# Mutating a minibinder against the C-terminal strand of TusB

A tryptophan closes the chain of TusB, a sulfurtransferase complex subunit from Corallincola, at the tip of a strand that a binder can pair with. Beside that strand lies a helix bearing methionine, valine and leucine side chains. Our starting design, a 91-residue minibinder, covers both.

Target sequence: MKPLIILSEPLPAATATSLPSDSTLLLRAEACLMLHQPDQYAWLTQHSGECLVLADDATARGVRSGSQDFHLITMDEMVDLTLTHQPVISW

Starting binder: DVEVSLERKGNSYEITIKFKKLKDYYKALDLMNELADEFGQPIYANFKRIEGELIPYYSTIIEIPIKEGEENMEEKIKKIIEEFVKEVESN

The two are predicted to dock like this:
Amino acid sequence: MKPLIILSEPLPAATATSLPSDSTLLLRAEACLMLHQPDQYAWLTQHSGECLVLADDATARGVRSGSQDFHLITMDEMVDLTLTHQPVISW
Amino acid sequence: DVEVSLERKGNSYEITIKFKKLKDYYKALDLMNELADEFGQPIYANFKRIEGELIPYYSTIIEIPIKEGEENMEEKIKKIIEEFVKEVESN
């Protein structure tokens, strides 16, 4: 199974270089703020695996659905991800 | 309502959490993030749905590698677990 990387806080590009390249990323909580600063967090678009965003957390932080660069998911979908990915990693 | 155990297995601490409510699932993710912040390292877990007797429940096993030079690591983990249990039981 692919790893699932859960980010709960913004992650600097220098630290992101250590992420497994084939992992699925889930942005939740404060990590969703990275979507407001695409130049600073351009590494997100360079990640080869899927990049998913917890919709409720993004909406609470003013992230609108006008962008097509990320996939918004529900909390039920997040639970399914944790059950279908191994390991689940809090970075 | 929630069952939590802590065990040292070889070169790791292992936290086992069993819970029945989906909302407590999110708090397990918060626990993982708090552990990652406390020890400055990624925290790994495996989640499963257990087809139990009357009601299915969720189980997660969180593995924390023992960090060289970290004094009182077990005590810090226990304190974080106590706060997690309080939060789960207060909701």

All the structures and binding effects described here come from computational prediction, and none has been measured at the bench.

The binder's strand 3 runs alongside the target's last strand, with backbone hydrogen bonds from binder I43 and A45 to target S90 and V88. Its helix 1 lies against target M75, M78, V79 and T82 and continues past I6, S8, E9 and R28. Each variant is made from the working design, the best so far, and compared with it.

## A36Q

Binder A36, in helix 1, only grazes target S90 and W91. Following A36Q, the complex shows essentially unchanged predicted binding. The glutamine hydrogen-bonds to S90 and the W91 backbone and rests against W91, but contacts with target V79, T82 and S8 drop away elsewhere. The gains and losses may cancel, and alanine stays.

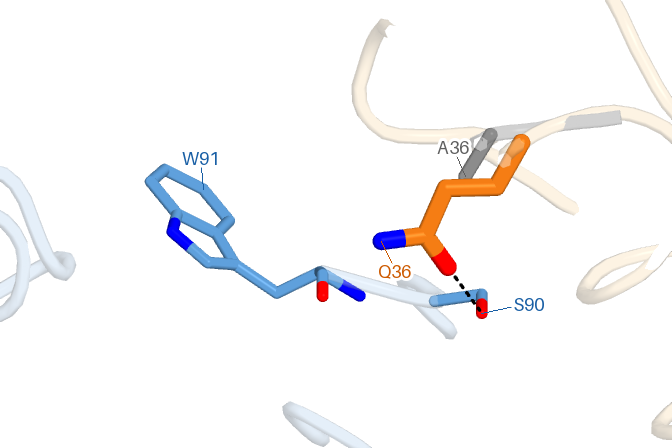
A36Q beside target S90 and W91, with the old side chain in gray, the new one in orange and target residues in blue. Here and below, any dashes link polar atoms that lie close in one sampled model; the text follows the consensus of the predictions, so the two can differ.

## R49W

Binder R49, on strand 3, lies against target L83. With R49W, the binder is predicted to hold the target less tightly. The tryptophan hardly reaches L83, and binder Y25 stops packing against target T82. A rigid indole probably cannot follow the surface as arginine's flexible stem does, so we keep R49.

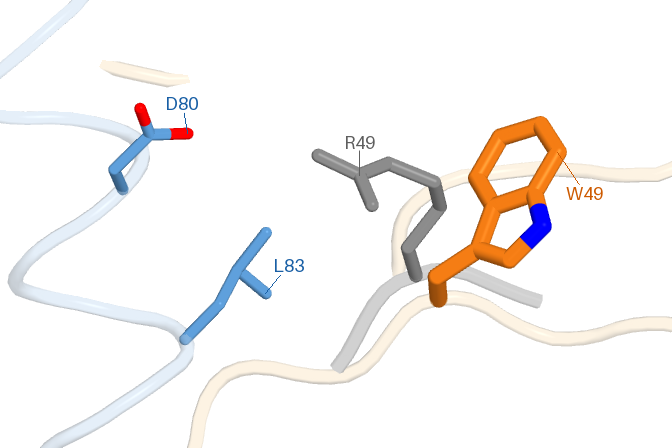
R49W with target D80 and L83.

## A45D

Binder A45 sits within strand 3, its backbone bonded to that of target V88. The prediction classes A45D as strongly affinity-reducing. The binder can no longer be placed reliably on the target, leaving no contacts to inspect. A likely cause is the cost of burying a carboxylate beside a valine, where the strands pair. The mutation is dropped.

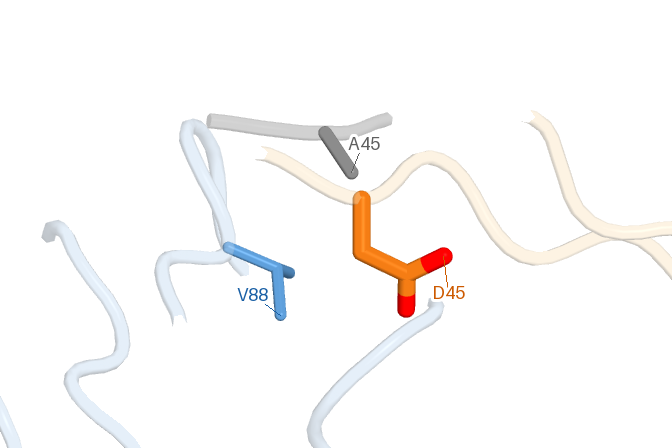
A45D next to target V88.

## L22E + A45G

Binder L22, in helix 1, contacts target V79, while A45 pairs with target V88. In the prediction, L22E + A45G underperforms the working design. Glycine preserves the backbone bond, but the glutamate finds no stable partner, and helix 1 loses packing against target T82, M78 and S8. Either the missing hydrophobic contact or a more flexible strand could be responsible. Neither mutation is kept.

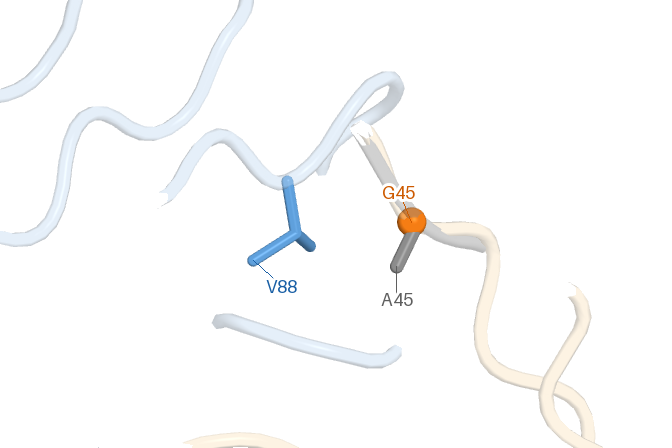
A45G next to target V88.

## D30F + Y44F

Binder D30, in helix 1, forms a salt bridge with target R28, and Y44, on strand 3, covers target P87 and I89. With this pair, predicted binding suffers badly. F44 keeps the tyrosine's contacts, whereas F30 replaces the salt bridge with packing against R28. Binder N33 gains a hydrogen bond to target S8, but contacts along the target helix thin out. The lost charge pair is the more obvious suspect, although neither mutation is tested alone. Both are discarded.

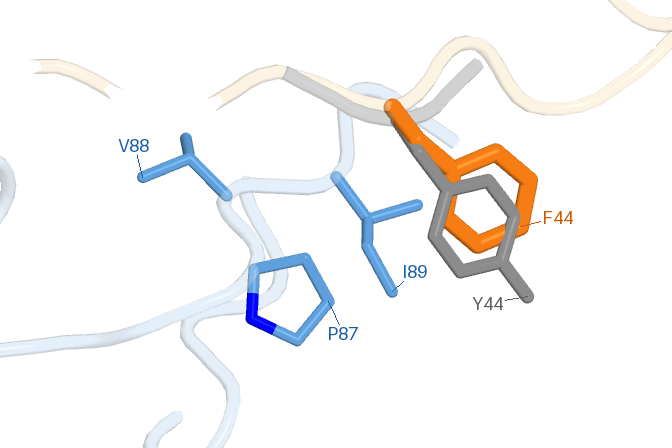
Y44F with target P87, V88 and I89.

## L29D

Binder L29 reaches from helix 1 to target I6 and M78. Introducing L29D is expected to lower binding sharply. No trustworthy bound arrangement emerges. Aspartate would presumably have to shed its water to sit between these nonpolar side chains, with little in return. Leucine remains.

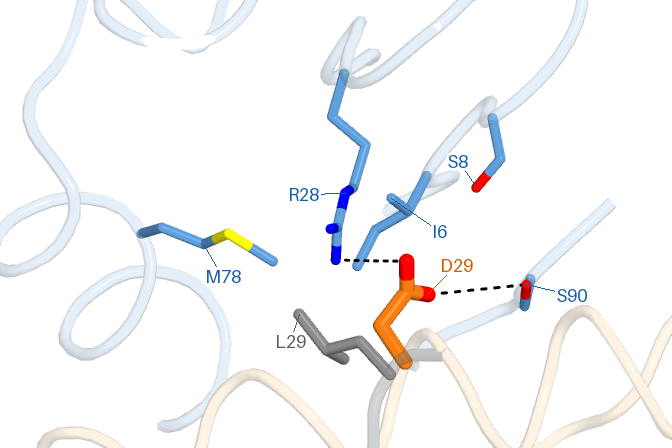
L29D among target I6, S8, R28, M78 and S90.

## P42N

Binder P42, in the loop before strand 3, rests on target W91. Following P42N, the modelled complex shows impaired binding. The asparagine touches both I89 and W91 of the target, while binder N33 loses its backbone hydrogen bond to target S90. Proline's rigidity may help set up the strand pairing, which would matter more than an added contact. We retain P42.

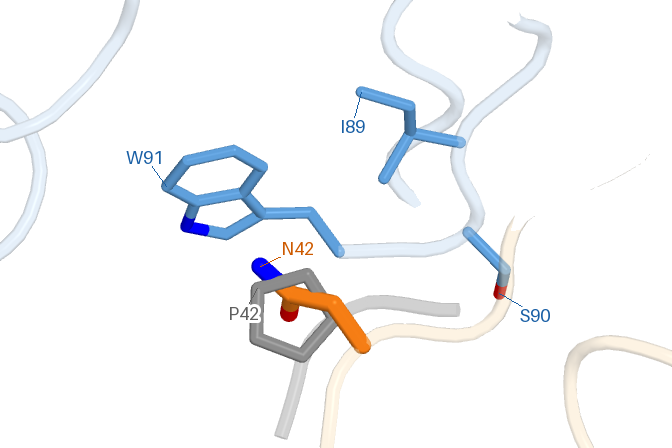
P42N with target I89, S90 and W91.

## L22I + A45M

Binder L22 meets target V79 through its side chain, and A45 meets target V88 through its backbone. With L22I + A45M, the binder appears in the model to bind far less tightly. I22 still reaches V79, and M45 keeps the backbone bond while adding packing against V88. However, binder M32 loses V88, L29 loses I6 and N33 loses its bond to S90, despite gains for Y25 and Y26. The methionine may crowd helix 1, though the isoleucine could contribute. Neither goes forward.

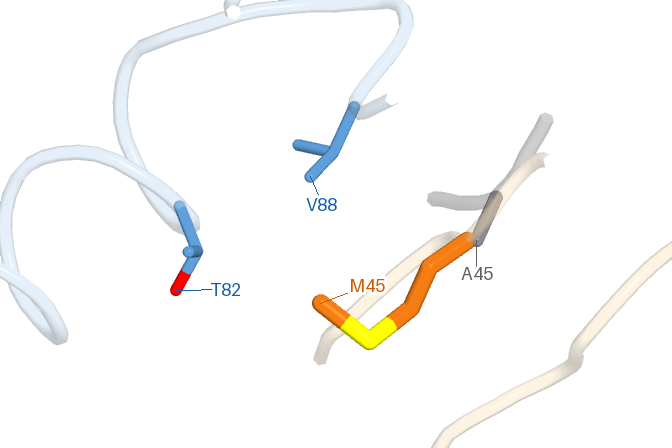
A45M with target T82 and V88.

## K48A + Y58L

Binder K48, on strand 3, brushes target L83, and Y58, on strand 4, lightly touches V79 and L83. Against the working design, K48A + Y58L falls short in predicted binding. A48 remains marginal and L58 settles against L83, but helix 1 gives up contacts with target V79, M78 and S90. The local gain may come at the expense of the helix's fit. The pair is set aside.

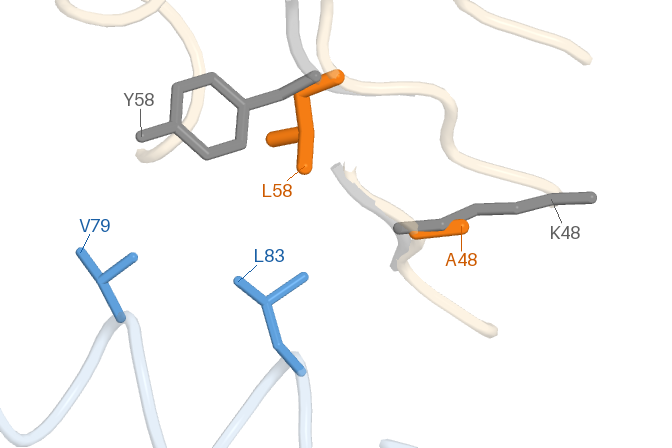
K48A and Y58L near target V79 and L83.

## Y25V

Binder Y25, in helix 1, lies across target V79 and T82 and hydrogen-bonds to T82. Y25V is computed to be roughly affinity-neutral. Valine only skims T82, and binder N33 loses its packing against target S8. The contacts do not explain this tolerance, which suggests that the tyrosine contributes less than it seems to. With nothing gained, Y25 stays.

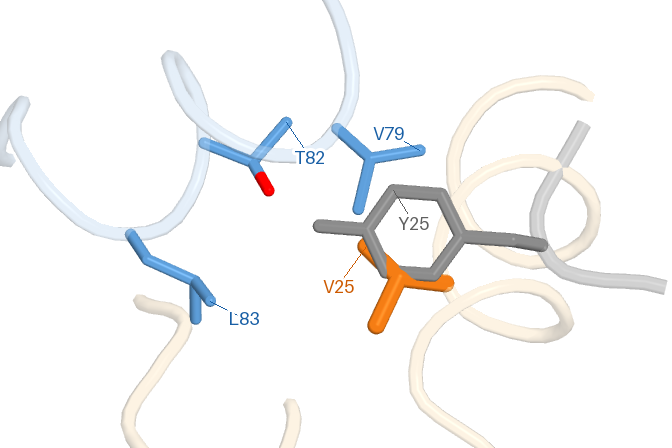
Y25V with target V79, T82 and L83.

## D37R

Binder D37, in helix 1, sits close to another carboxylate, target E9. With D37R, predicted binding improves. The arginine lies against E9 and forms a salt bridge with it, although binder Y26 loses contact with target M78. Turning repulsion into attraction is the likely reason, and since this is the only mutation, the credit is its own. D37R joins the working design.

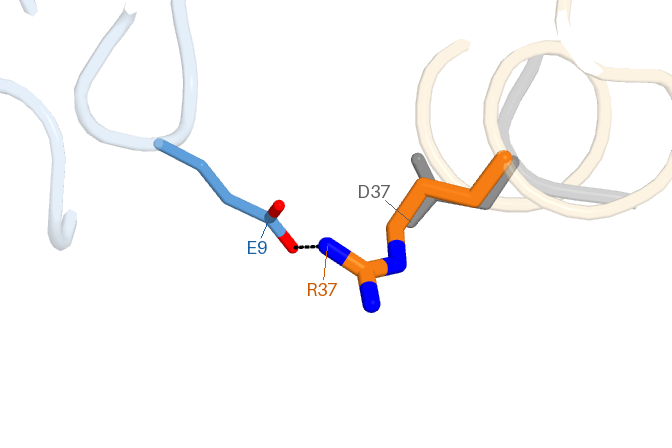
D37R beside target E9.

## I43M + A45L

Binder I43 and A45 make the backbone bonds from strand 3 to target S90 and V88. Introducing I43M + A45L is predicted to lower binding greatly. Both bonds survive, L45 packs against V88, and binder F47 gains target L83. Yet binder M32 loses V88 and I89, and Y25 loses its hydrogen bond to T82. M32 also lost V88 in the variant carrying A45M, which points to crowding from position 45, though neither variant isolates it. Both mutations are dropped.

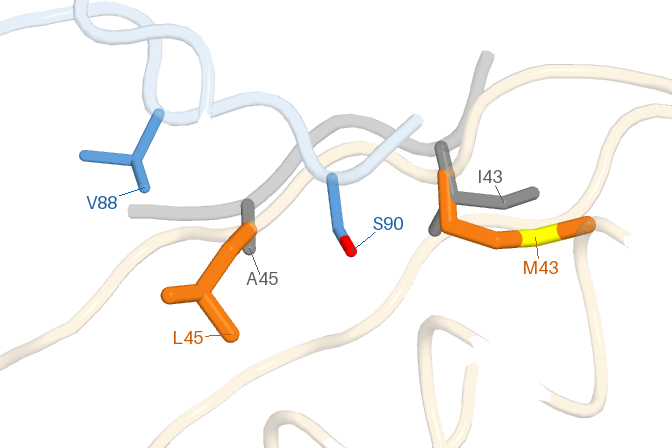
I43M and A45L opposite target V88 and S90.

## L29I + A36F

In helix 1 of the working design, L29 now touches target I6, R28 and M78, while A36 just reaches S90. Following L29I + A36F, the complex shows weaker predicted binding. I29 keeps those partners and adds T82, and F36 covers S90 and W91. Elsewhere, binder N33 changes how it bonds to S90, Y58 gains packing, and Y25 and Y26 lose some. These contacts offer no clear explanation, and the pair is not kept.

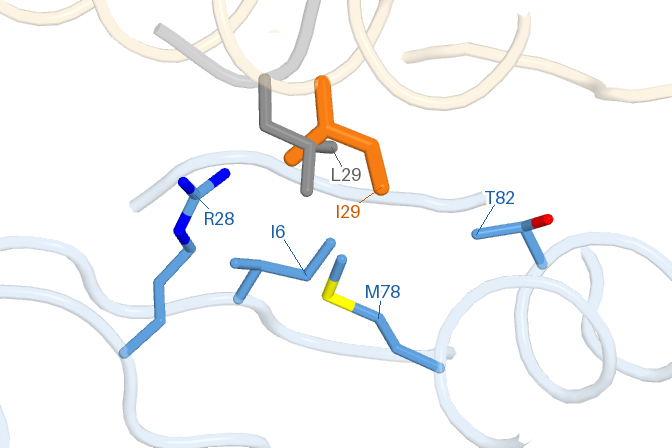
L29I among target I6, R28, M78 and T82.

## R49F + Y58I

Binder R49 leans on target L83, with Y58 at the fringe of V79 and L83. With R49F + Y58I, the binder is expected to bind much less tightly. I58 picks up L83 as F49 largely lets go, and the helix 1 contacts reshuffle. Like tryptophan, phenylalanine seems a poor substitute for the arginine stem, but removing Y58 may also hurt. Both original residues stay.

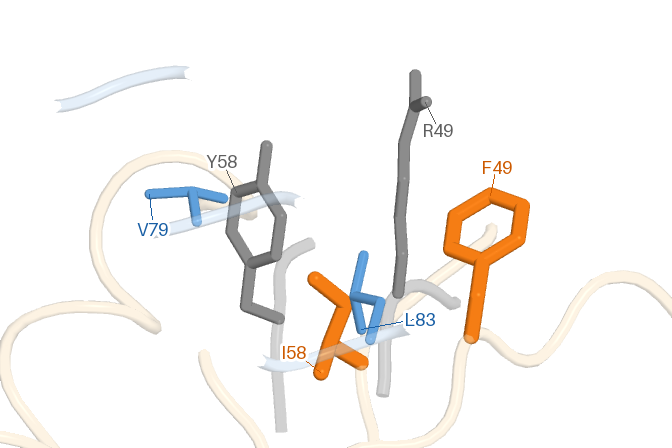
R49F and Y58I near target V79 and L83.

## N33F + K78R

Binder N33, in helix 1, touches target S8 and makes a backbone hydrogen bond to S90. Binder K78, in helix 2, has no lasting contact with the target. The prediction classes N33F + K78R as affinity-enhancing. F33 packs against target I6 and R28, while R78 stays out of contact. Binder L29 gives up I6, Y25 shifts its packing from T82 to L83, and Y26 leaves L54 for V79 and a hydrogen bond to D76. The ring, covering an isoleucine and an arginine, probably supplies the gain, although it is not tested alone. Both mutations are carried forward.

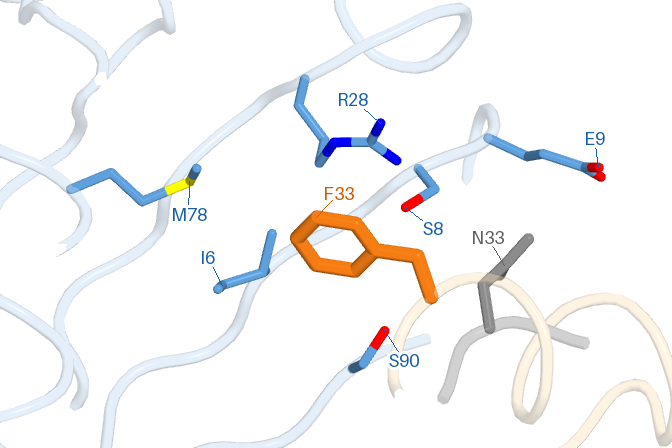
N33F with target I6, S8, E9, R28, M78 and S90.

## G40K

Binder G40 lies in the loop after helix 1, with no consistent target contact. In predicted binding, G40K about matches the working design. The lysine finds no partner either and presumably points into solvent. Glycine is retained.

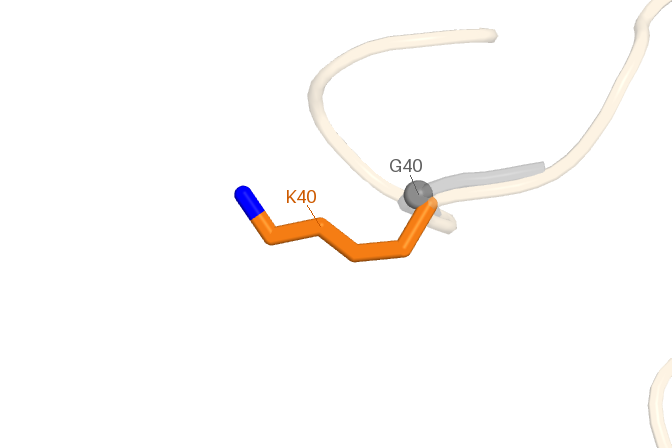
G40K, with no target residue near enough to be drawn.

## The final design and what TusB favors

The best design carries D37R + N33F + K78R. It is predicted to bind far better than the starting binder, and its interface is modelled with confidence.

Final binder: DVEVSLERKGNSYEITIKFKKLKDYYKALDLMFELAREFGQPIYANFKRIEGELIPYYSTIIEIPIKEGEENMEEKIRKIIEEFVKEVESN

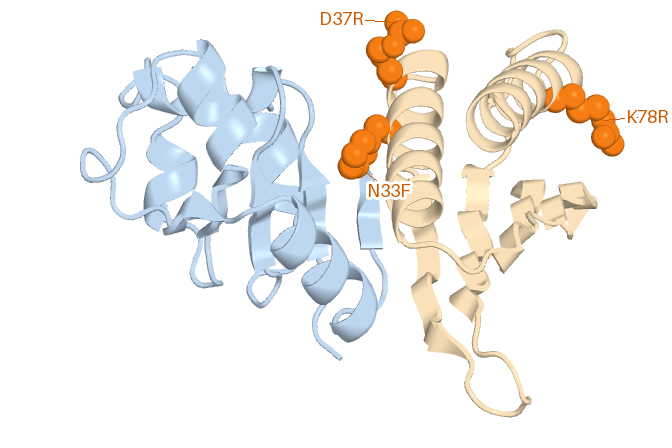
The final complex, with the target in pale blue, the binder in pale orange and the side chains changed by N33F, D37R and K78R as orange spheres.

The predictions favor a binder that pairs with the target's last strand and covers the adjoining nonpolar surface. Binder I43 and A45 supply backbone bonds to target S90 and V88, and N46 hydrogen-bonds to Q86. Around them, hydrophobic side chains do the packing: binder A36 and P42 on target W91, Y44 on I89, and M32 and F47 on V88. Binder L22, Y25, Y26 and Y58 cover the target helix, although valine is tolerated at 25.

The predicted gains point to helix 1: a positive side chain at binder position 37, near target E9, and probably an aromatic one at 33, over I6 and R28. The E9 salt bridge appears when R37 is introduced but is not among the final model's steady contacts, so removing the repulsion may be the more durable benefit.

The predictions disfavor aspartate at binder positions 29 and 45, aromatic residues in place of R49, and asparagine in place of P42. Paired mutations also suggest keeping D30 and Y58. Position 45 appears to want alanine, since every variant with a smaller, larger or charged residue there fares worse. Above all, extra contact at one position is a poor guide to predicted binding unless the rest of the interface can accommodate it.